A binder to U24-ctenitoxin-Pn1a, from the spider Phoneutria nigriventer, faced a chemically mixed site. Aromatic and aliphatic side chains lay among charged and polar groups, many of them in loops. Covering nonpolar surface is generally favorable, but any polar group buried along with it loses contact with water and needs a new partner.

The target sequence was: ARPKSDCEKHRESTEKTGTIMKLIPKCKENSDYEELQCYEDSKFCVCYDKKGHAASPISTKVKECGCYLKQKERKDSGRESAIIPQCEEDGKWAKKQLWEFNKSCWCVDEKGEQVGKIHHDCDSLKCE

The starting design, an 82-residue minibinder, was: MKELIEKFGDVIDRKVLEKMAELMDREDEFVLELKNYTLAAYRRKVDKEKKTAKWVIMVLDKNGRPIRSARVEVPIYESLNN

Backbone model:
């Protein structure tokens, strides 16, 4: 039998407890944590990376995790020049992305992919 | 306030407990991000006959795992502005 993943161990440990309002983690078929994790009987959710570390605030507004996870990945890379994406409170990508290092900006789609060209007059850039 | 101290006084300092009580009078949910933990709380139910509100309160580590959680029942002061 294969060893249990961190997610599976976390799930088993939580299911044993009698505590209320617990986070019973959801695990994918490949045993990684699902990204969006929500507390039992509450409106609060949080985004988890593959190690079960929080990538977002704990909040009632988080609905998706792609931007928060990329944000954490970039911060965790240790590169000082990494572009850190800006995320909305619900976890969507801010439509206009900024890189303060060189004062550049661009629009993104729902997946955070660049749409159009890079601009340097960021106050005037308007993204749909 | 008494129930908050009884259930959380060993993990939450007194100034934070007072802030929680203040928020519980004004809000139906709140999150406080503190240095070593996060507090998340919401009002689950209002009992109009007893004039109390039932709250769920979580003390969470920085990854959202519960350190302490409990239900508390607090008196409600009438507020016609909610």
């Amino acid at each position: 039998a294969r060893p249990k993943s961190d997610c599976e161990k976390h799930r088993e440990s939580t299911e044993k407890t009698g505590t209320i309002m617990k986070l019973i983690p959801k695990c994918k078929e490949n045993s990684d944590y699902e990204e969006l994790q929500c507390y039992e009987d509450s409106k609060f959710c949080v985004c988890y990376d593959k190690k079960g570390h929080a990538a977002s605030p704990i909040s009632t507004k988080v609905k998706e995790c792609g931007c928060y996870l990329k944000q954490k990945e970039r911060k965790d890379s240790g590169r000082e020049s990494a572009i850190i994406p800006q995320c909305e409170e619900d976890g969507k990508w801010a439509k206009k992305q900024l890189w303060e290092f060189n004062k550049s900006c661009w629009c993104v789609d729902e997946k955070g992919e660049q749409v159009g060209k890079i601009h340097h007059d960021c106050d005037s850039l308007k993204c749909e | 306030m008494k129930e908050l101290i009884e259930k959380f006084g060993d993990v939450i300092d007194r100034k934070v407990l007072e802030k929680m009580a203040e928020l519980m009078d004004r809000e139906d949910e709140f999150v406080l991000e503190l240095k070593n933990y996060t507090l998340a709380a919401y009002r689950r139910k209002v009992d109009k006959e007893k004039k109390t509100a039932k709250w769920v309160i979580m003390v969470l580590d920085k990854n959202g795992r519960p350190i302490r959680s409990a239900r508390v029942e607090v008196p409600i002061y009438e507020s016609l502005n909610n």

All structures and outcomes described here came from computation rather than experiment.

In the starting model, the binder met the target with four strands and nearby loops. Its V31, A40 and Y42 gathered around target F44, while its T38, M58 and L60 together covered target Y39 and I58. Binder strand 4 ran past target I20, and the binder loop carrying N63 lay against target H53. Each variant was made from, and compared with, the best design so far, called the template.

The first variant combined E29Q, R44K, M58L and S69F, and was predicted to bind about as well as the template. On strand 2, K44 formed a salt bridge with target D41, and in a loop Q29 kept the hydrogen bond to target T60. F69 traded serine's hydrogen bond to the target I20 backbone for packing against target I20, K22, L23 and D41, while L58 exchanged target M21 for F44. The binder shifted, and gains and losses may have cancelled. None of these substitutions was kept.

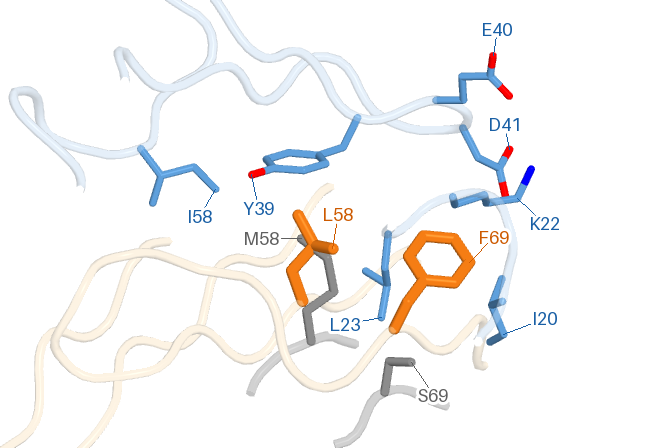
M58L and S69F are shown near target I20, L23, Y39 and D41, with old side chains in gray, new ones in orange and target residues in blue. Throughout, dashed lines are the polar contacts of just the one model drawn; the text counts only contacts that most of the models share.

The single substitution N63Y was predicted to impair binding. The loop asparagine had rested against target H53 and hydrogen-bonded to the backbone of target A54. With tyrosine, the binder could not be placed reliably. Losing the small amide may have mattered in this setting, but there were no dependable new contacts to check.

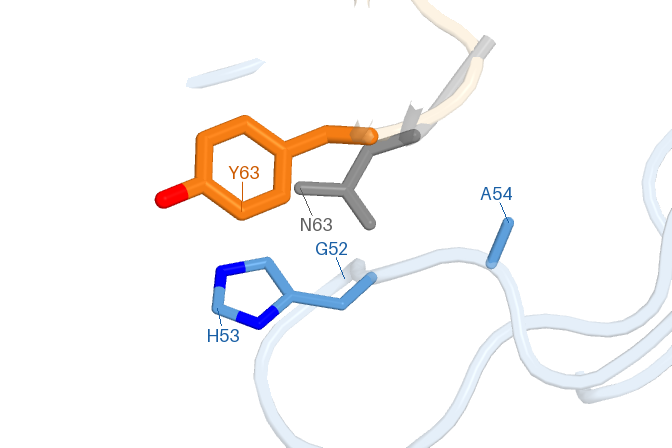
N63Y is shown beside target G52, H53 and A54.

A variant carrying R44L, V56S, N63I and R71W was a far poorer predicted binder. In the template, V56 had touched target M21, R71 had lain along target I20, and N63 had supplied a side-chain hydrogen bond that isoleucine cannot make. No credible arrangement of the complex emerged, and no single substitution could be blamed.

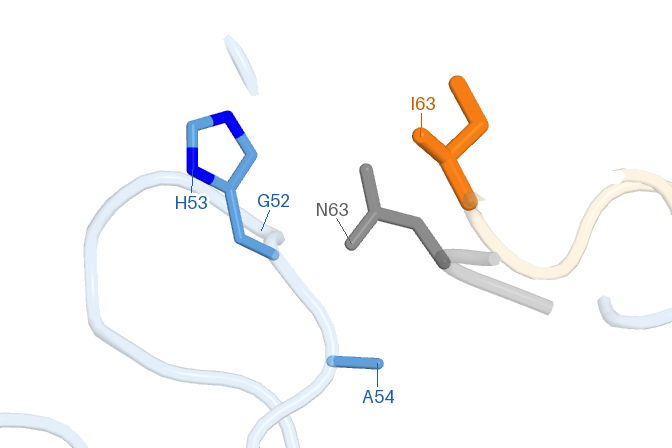
N63I is shown with target G52, H53 and A54.

Together, Y42N, L60M, R65Q and S69L underperformed in silico. They removed the Y42 ring from its place among target M21, S42 and F44, and replaced the side chains through which R65 and S69 had hydrogen-bonded to target H10 and I20. Any of these losses could have contributed, but the variant's position on the target was too uncertain to tell.

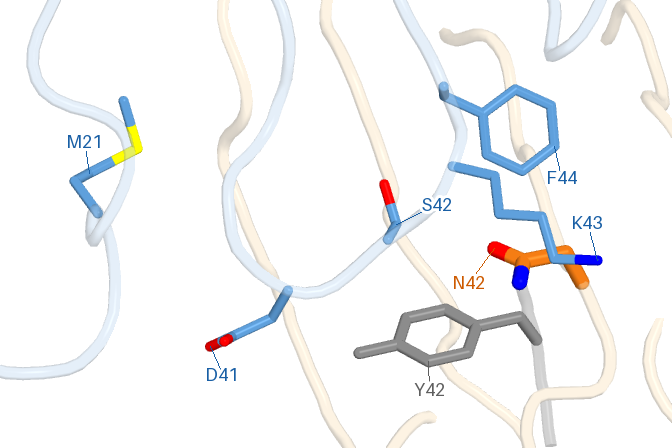
Y42N is shown among target M21, D41, S42 and F44.

With A40V, A70I, R71K and L80E, predicted binding was essentially unchanged. V40 met target F44 as alanine had, suggesting room for a slightly larger side chain on strand 2. K71 stayed against target I20, which I70 only grazed, and E80 had no lasting partner on the target. The starting design remained the template.

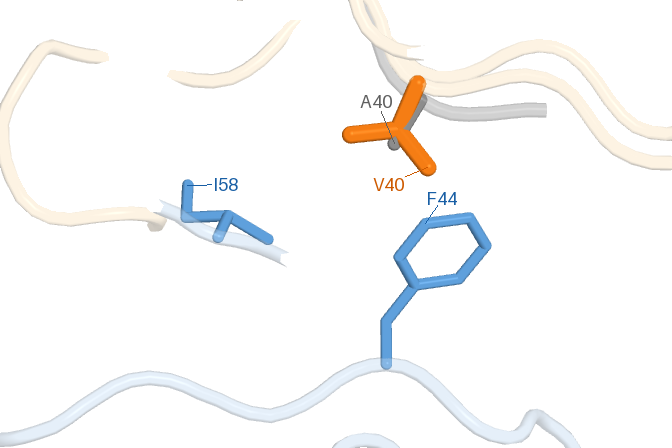
A40V is shown next to target F44 and I58.

R71Y, on strand 4, was predicted to improve binding. Arginine had leaned on target I20, whereas tyrosine reached both I20 and M21, plausibly because a broad ring suited these nonpolar side chains better than a charged group did. Elsewhere, binder R44 gained a hydrogen bond to the backbone of target D41. This variant became the template.

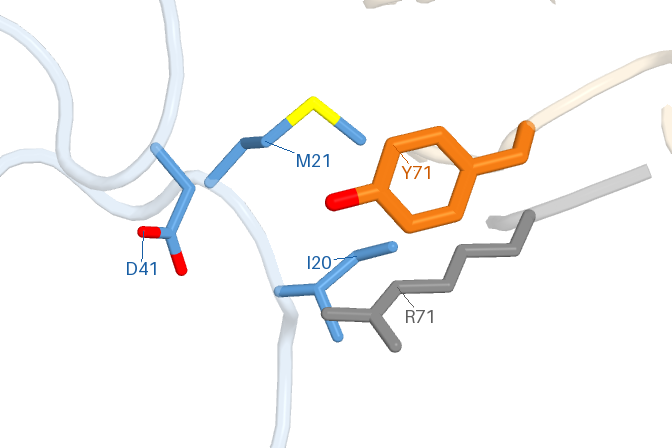
R71Y is shown with target I20, M21 and D41.

The combination of E29P, P66L, S69A and A70G performed about the same as the new template in silico. P29 gave up glutamate's hydrogen bond to target T60 and settled against target F44, and L66 met target K22. A69 stayed on target M21 but lacked the hydroxyl that had bonded to the target I20 backbone. New packing may have offset the lost interactions. The template was retained.

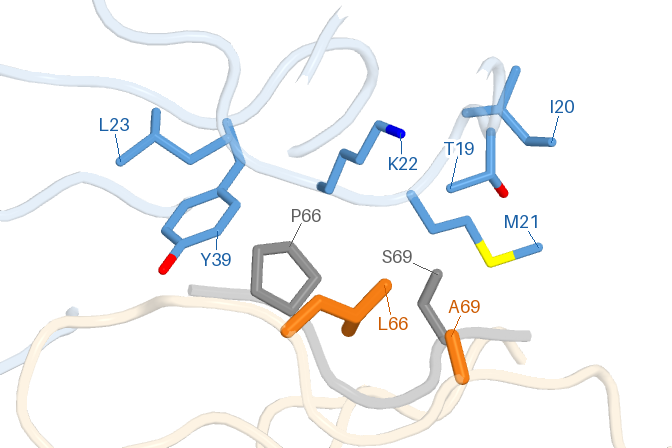
P66L and S69A are shown near target I20, M21, K22 and Y39.

S69A by itself was predicted to bind far worse. It removed the same hydroxyl, and this time no trustworthy complex was obtained. That hydrogen bond alone could not explain the result, since both alanine and phenylalanine had been tolerated here alongside other substitutions. The cost of losing serine apparently depended on the rest of the binder.

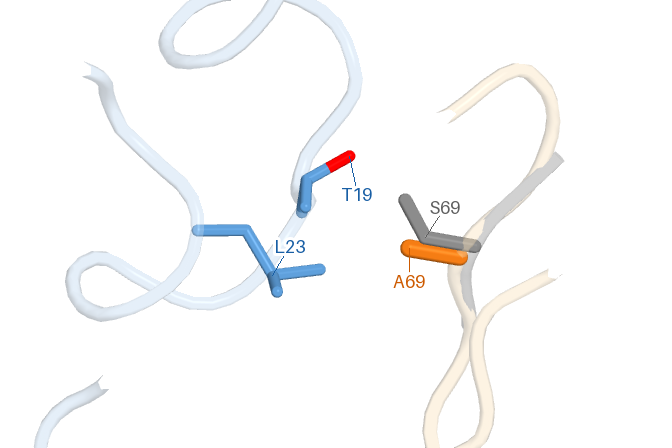
S69A is shown near target T19 and L23, with the old binder laid onto the new pose.

The next variant brought together E29P, E33Q, L60F and N63Y, and was a far better predicted binder. In a shifted pose, the proline ring at 29 nestled against target K43, F44 and T60. On strand 3, F60 offered a larger, aromatic surface to leucine's former partners, target Y39 and I58. Y63 lay against target H53, and its backbone bonded to the target A54 backbone, so the asparagine amide was no longer needed for that link. Q33 made no persistent contact, while binder Y42 gained a hydrogen bond to target E40.

N63Y had been unfavorable alone, which suggested that its effect depended on the surrounding substitutions, although their separate contributions were unresolved. All four were carried forward.

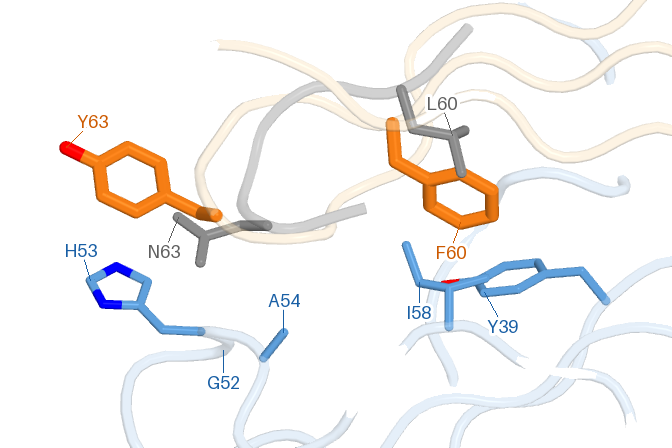
N63Y and L60F are shown with target Y39, H53, A54 and I58.

Introducing T38W, A40Y, R68V and Y71E gave what was expected to be a much weaker binder. The small T38 and A40 had sat directly against target I58 and F44, whereas R68 and Y71 only brushed the target in this template. Large rings on strand 2 may have crowded the interface, though no reliable model of the complex was available to confirm it.

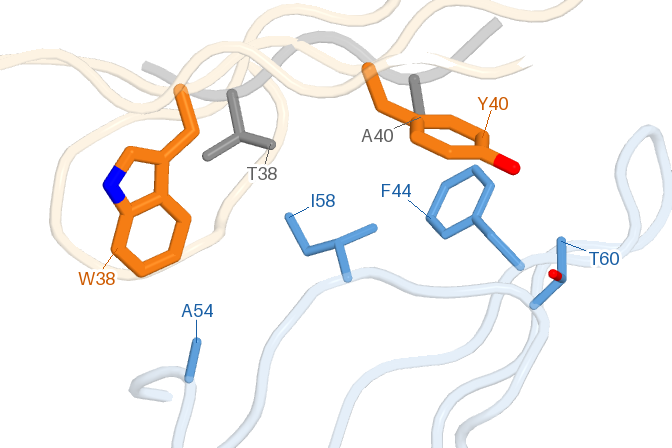
A40Y and T38W are shown near target F44, A54, I58 and T60.

K19E, P29E, Y63N and S79L were jointly predicted to impair binding severely. Positions 19 and 79 had no stable target contact before or after. The restored E29 regained its hydrogen bond to target T60 but lost proline's contact with target K43 and F44. N63 kept tyrosine's partners with a smaller side chain, and binder Y42 lost its hold on target E40 and F44. This supported a role for P29, Y63 or both, without excluding effects from the other substitutions.

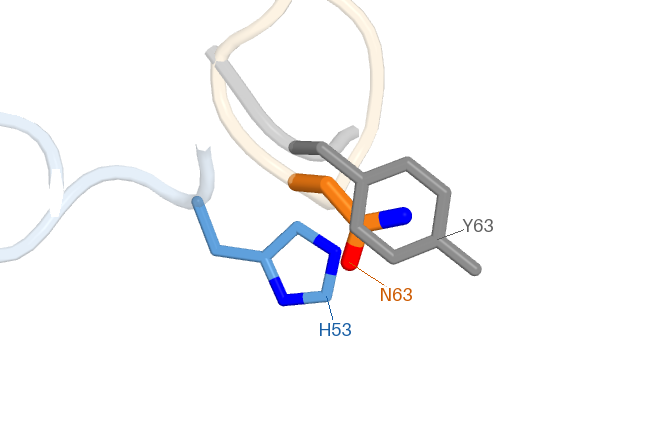
Y63N is shown beside target H53.

The variant with V11L, D25G, Y63F and P66E underperformed by a wide margin in silico. F63 preserved the contacts with target H53 and A54, and E66 added hydrogen bonds to target Y39 and the L23 backbone, so these contacts did not readily explain the drop. Binder Y42 did lose target E40 again. Removing a loop proline and putting glycine into helix 2 might also have loosened the binder. The template stood.

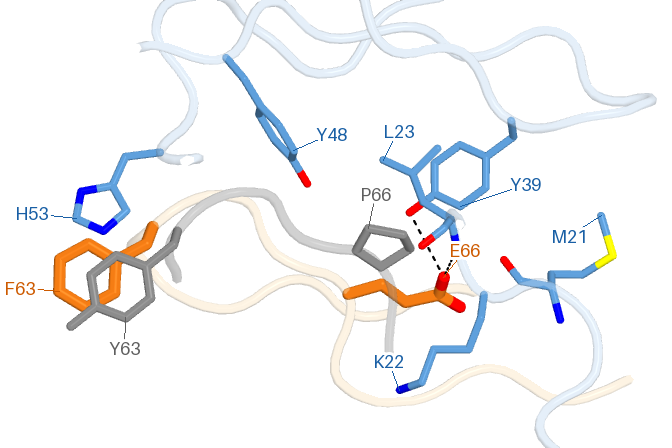
P66E and Y63F are shown with target L23, Y39, Y48 and H53.

A variant containing V31T, Y42A, R44K and Y71R was predicted to bind slightly better. T31 kept valine's contact with target F44, while A42 gave up tyrosine's packing and its hydrogen bond to target E40. R44 had paired with target E40 but also sat near the positive target K22. Its replacement, K44, formed a salt bridge with target D41 and bonded to its backbone, and the restored R71 paired with D41 too.

Binder V56 and M58 now reached target S42, perhaps using space vacated by the ring. Better charge pairing may have made up for the lost aromatic contacts. These substitutions entered the template.

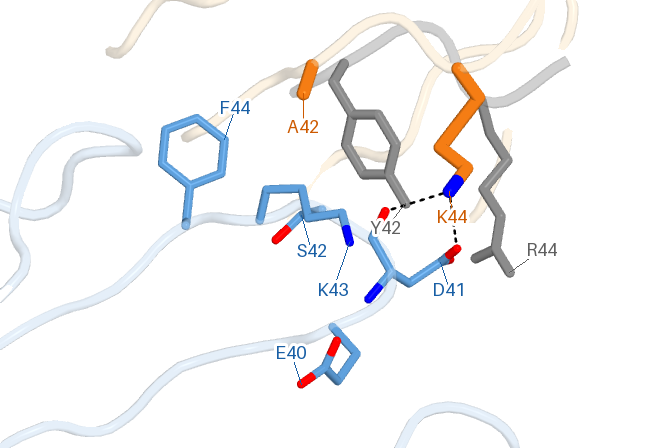
Y42A and R44K are shown along target E40, D41, S42, K43 and F44.

With T31H, K44R, Y63L and I67H, the design was expected to be a far weaker binder. R44 kept the backbone hydrogen bond to target D41 but lost the salt bridge and approached the positive target K43, showing how arginine and lysine can place the same charge differently. H31 lost contact with target F44. L63 retained tyrosine's partners, and position 67 still only skimmed target L23. Repulsion and lost packing were both plausible causes, and the variant was set aside.

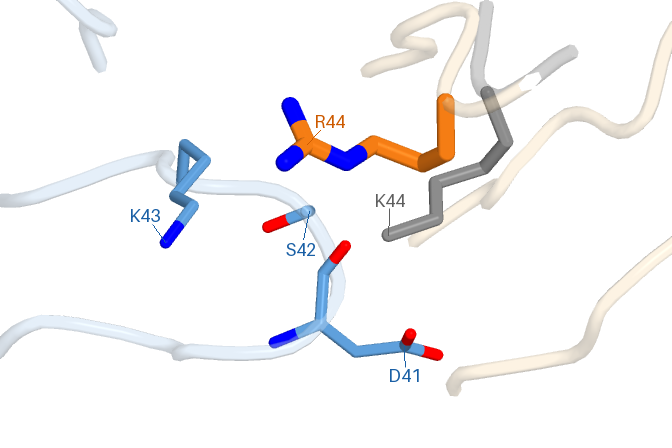
K44R is shown beside target D41, S42 and K43.

The best design overall carried E29P, V31T, E33Q, Y42A, R44K, L60F and N63Y, with position 71 back at its original arginine. It was predicted to bind far better than the starting design, with moderate confidence in the modelled interface.

Its sequence was: MKELIEKFGDVIDRKVLEKMAELMDREDPFTLQLKNYTLAAARKKVDKEKKTAKWVIMVFDKYGRPIRSARVEVPIYESLNN

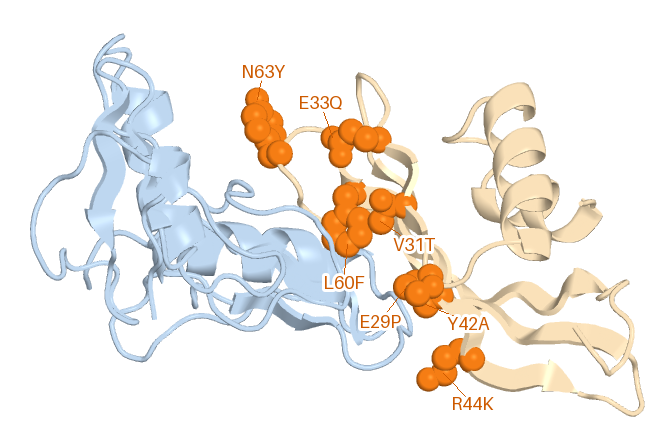
The final complex is shown with the target in pale blue, the binder in pale orange and the side chains that differ from the start as orange spheres.

The predictions favored a binder that covered the target's Y39, F44 and I58 with compact side chains at binder positions 31, 38 and 40 and larger nonpolar ones at 58 and 60. In the binder's loops, the favored combination placed proline at 29 against target T60, tyrosine at 63 against target H53 with a backbone bond to A54, arginine at 65 hydrogen-bonding to target Y33, K51 and G52, and proline at 66 against target L23 and Y39. Serine at 69 met target M21. With alanine at 42, lysine at 44 and arginine at 71 complemented the negative target D41, although tyrosine at 71 had suited an earlier pose.

The predictions disfavored combinations that put bulky rings at binder positions 38 and 40, brought positive charge toward target K43, or replaced binder Y63 once it was established. Because most substitutions were tested in groups, and some fared differently alone, these preferences applied most safely as a set.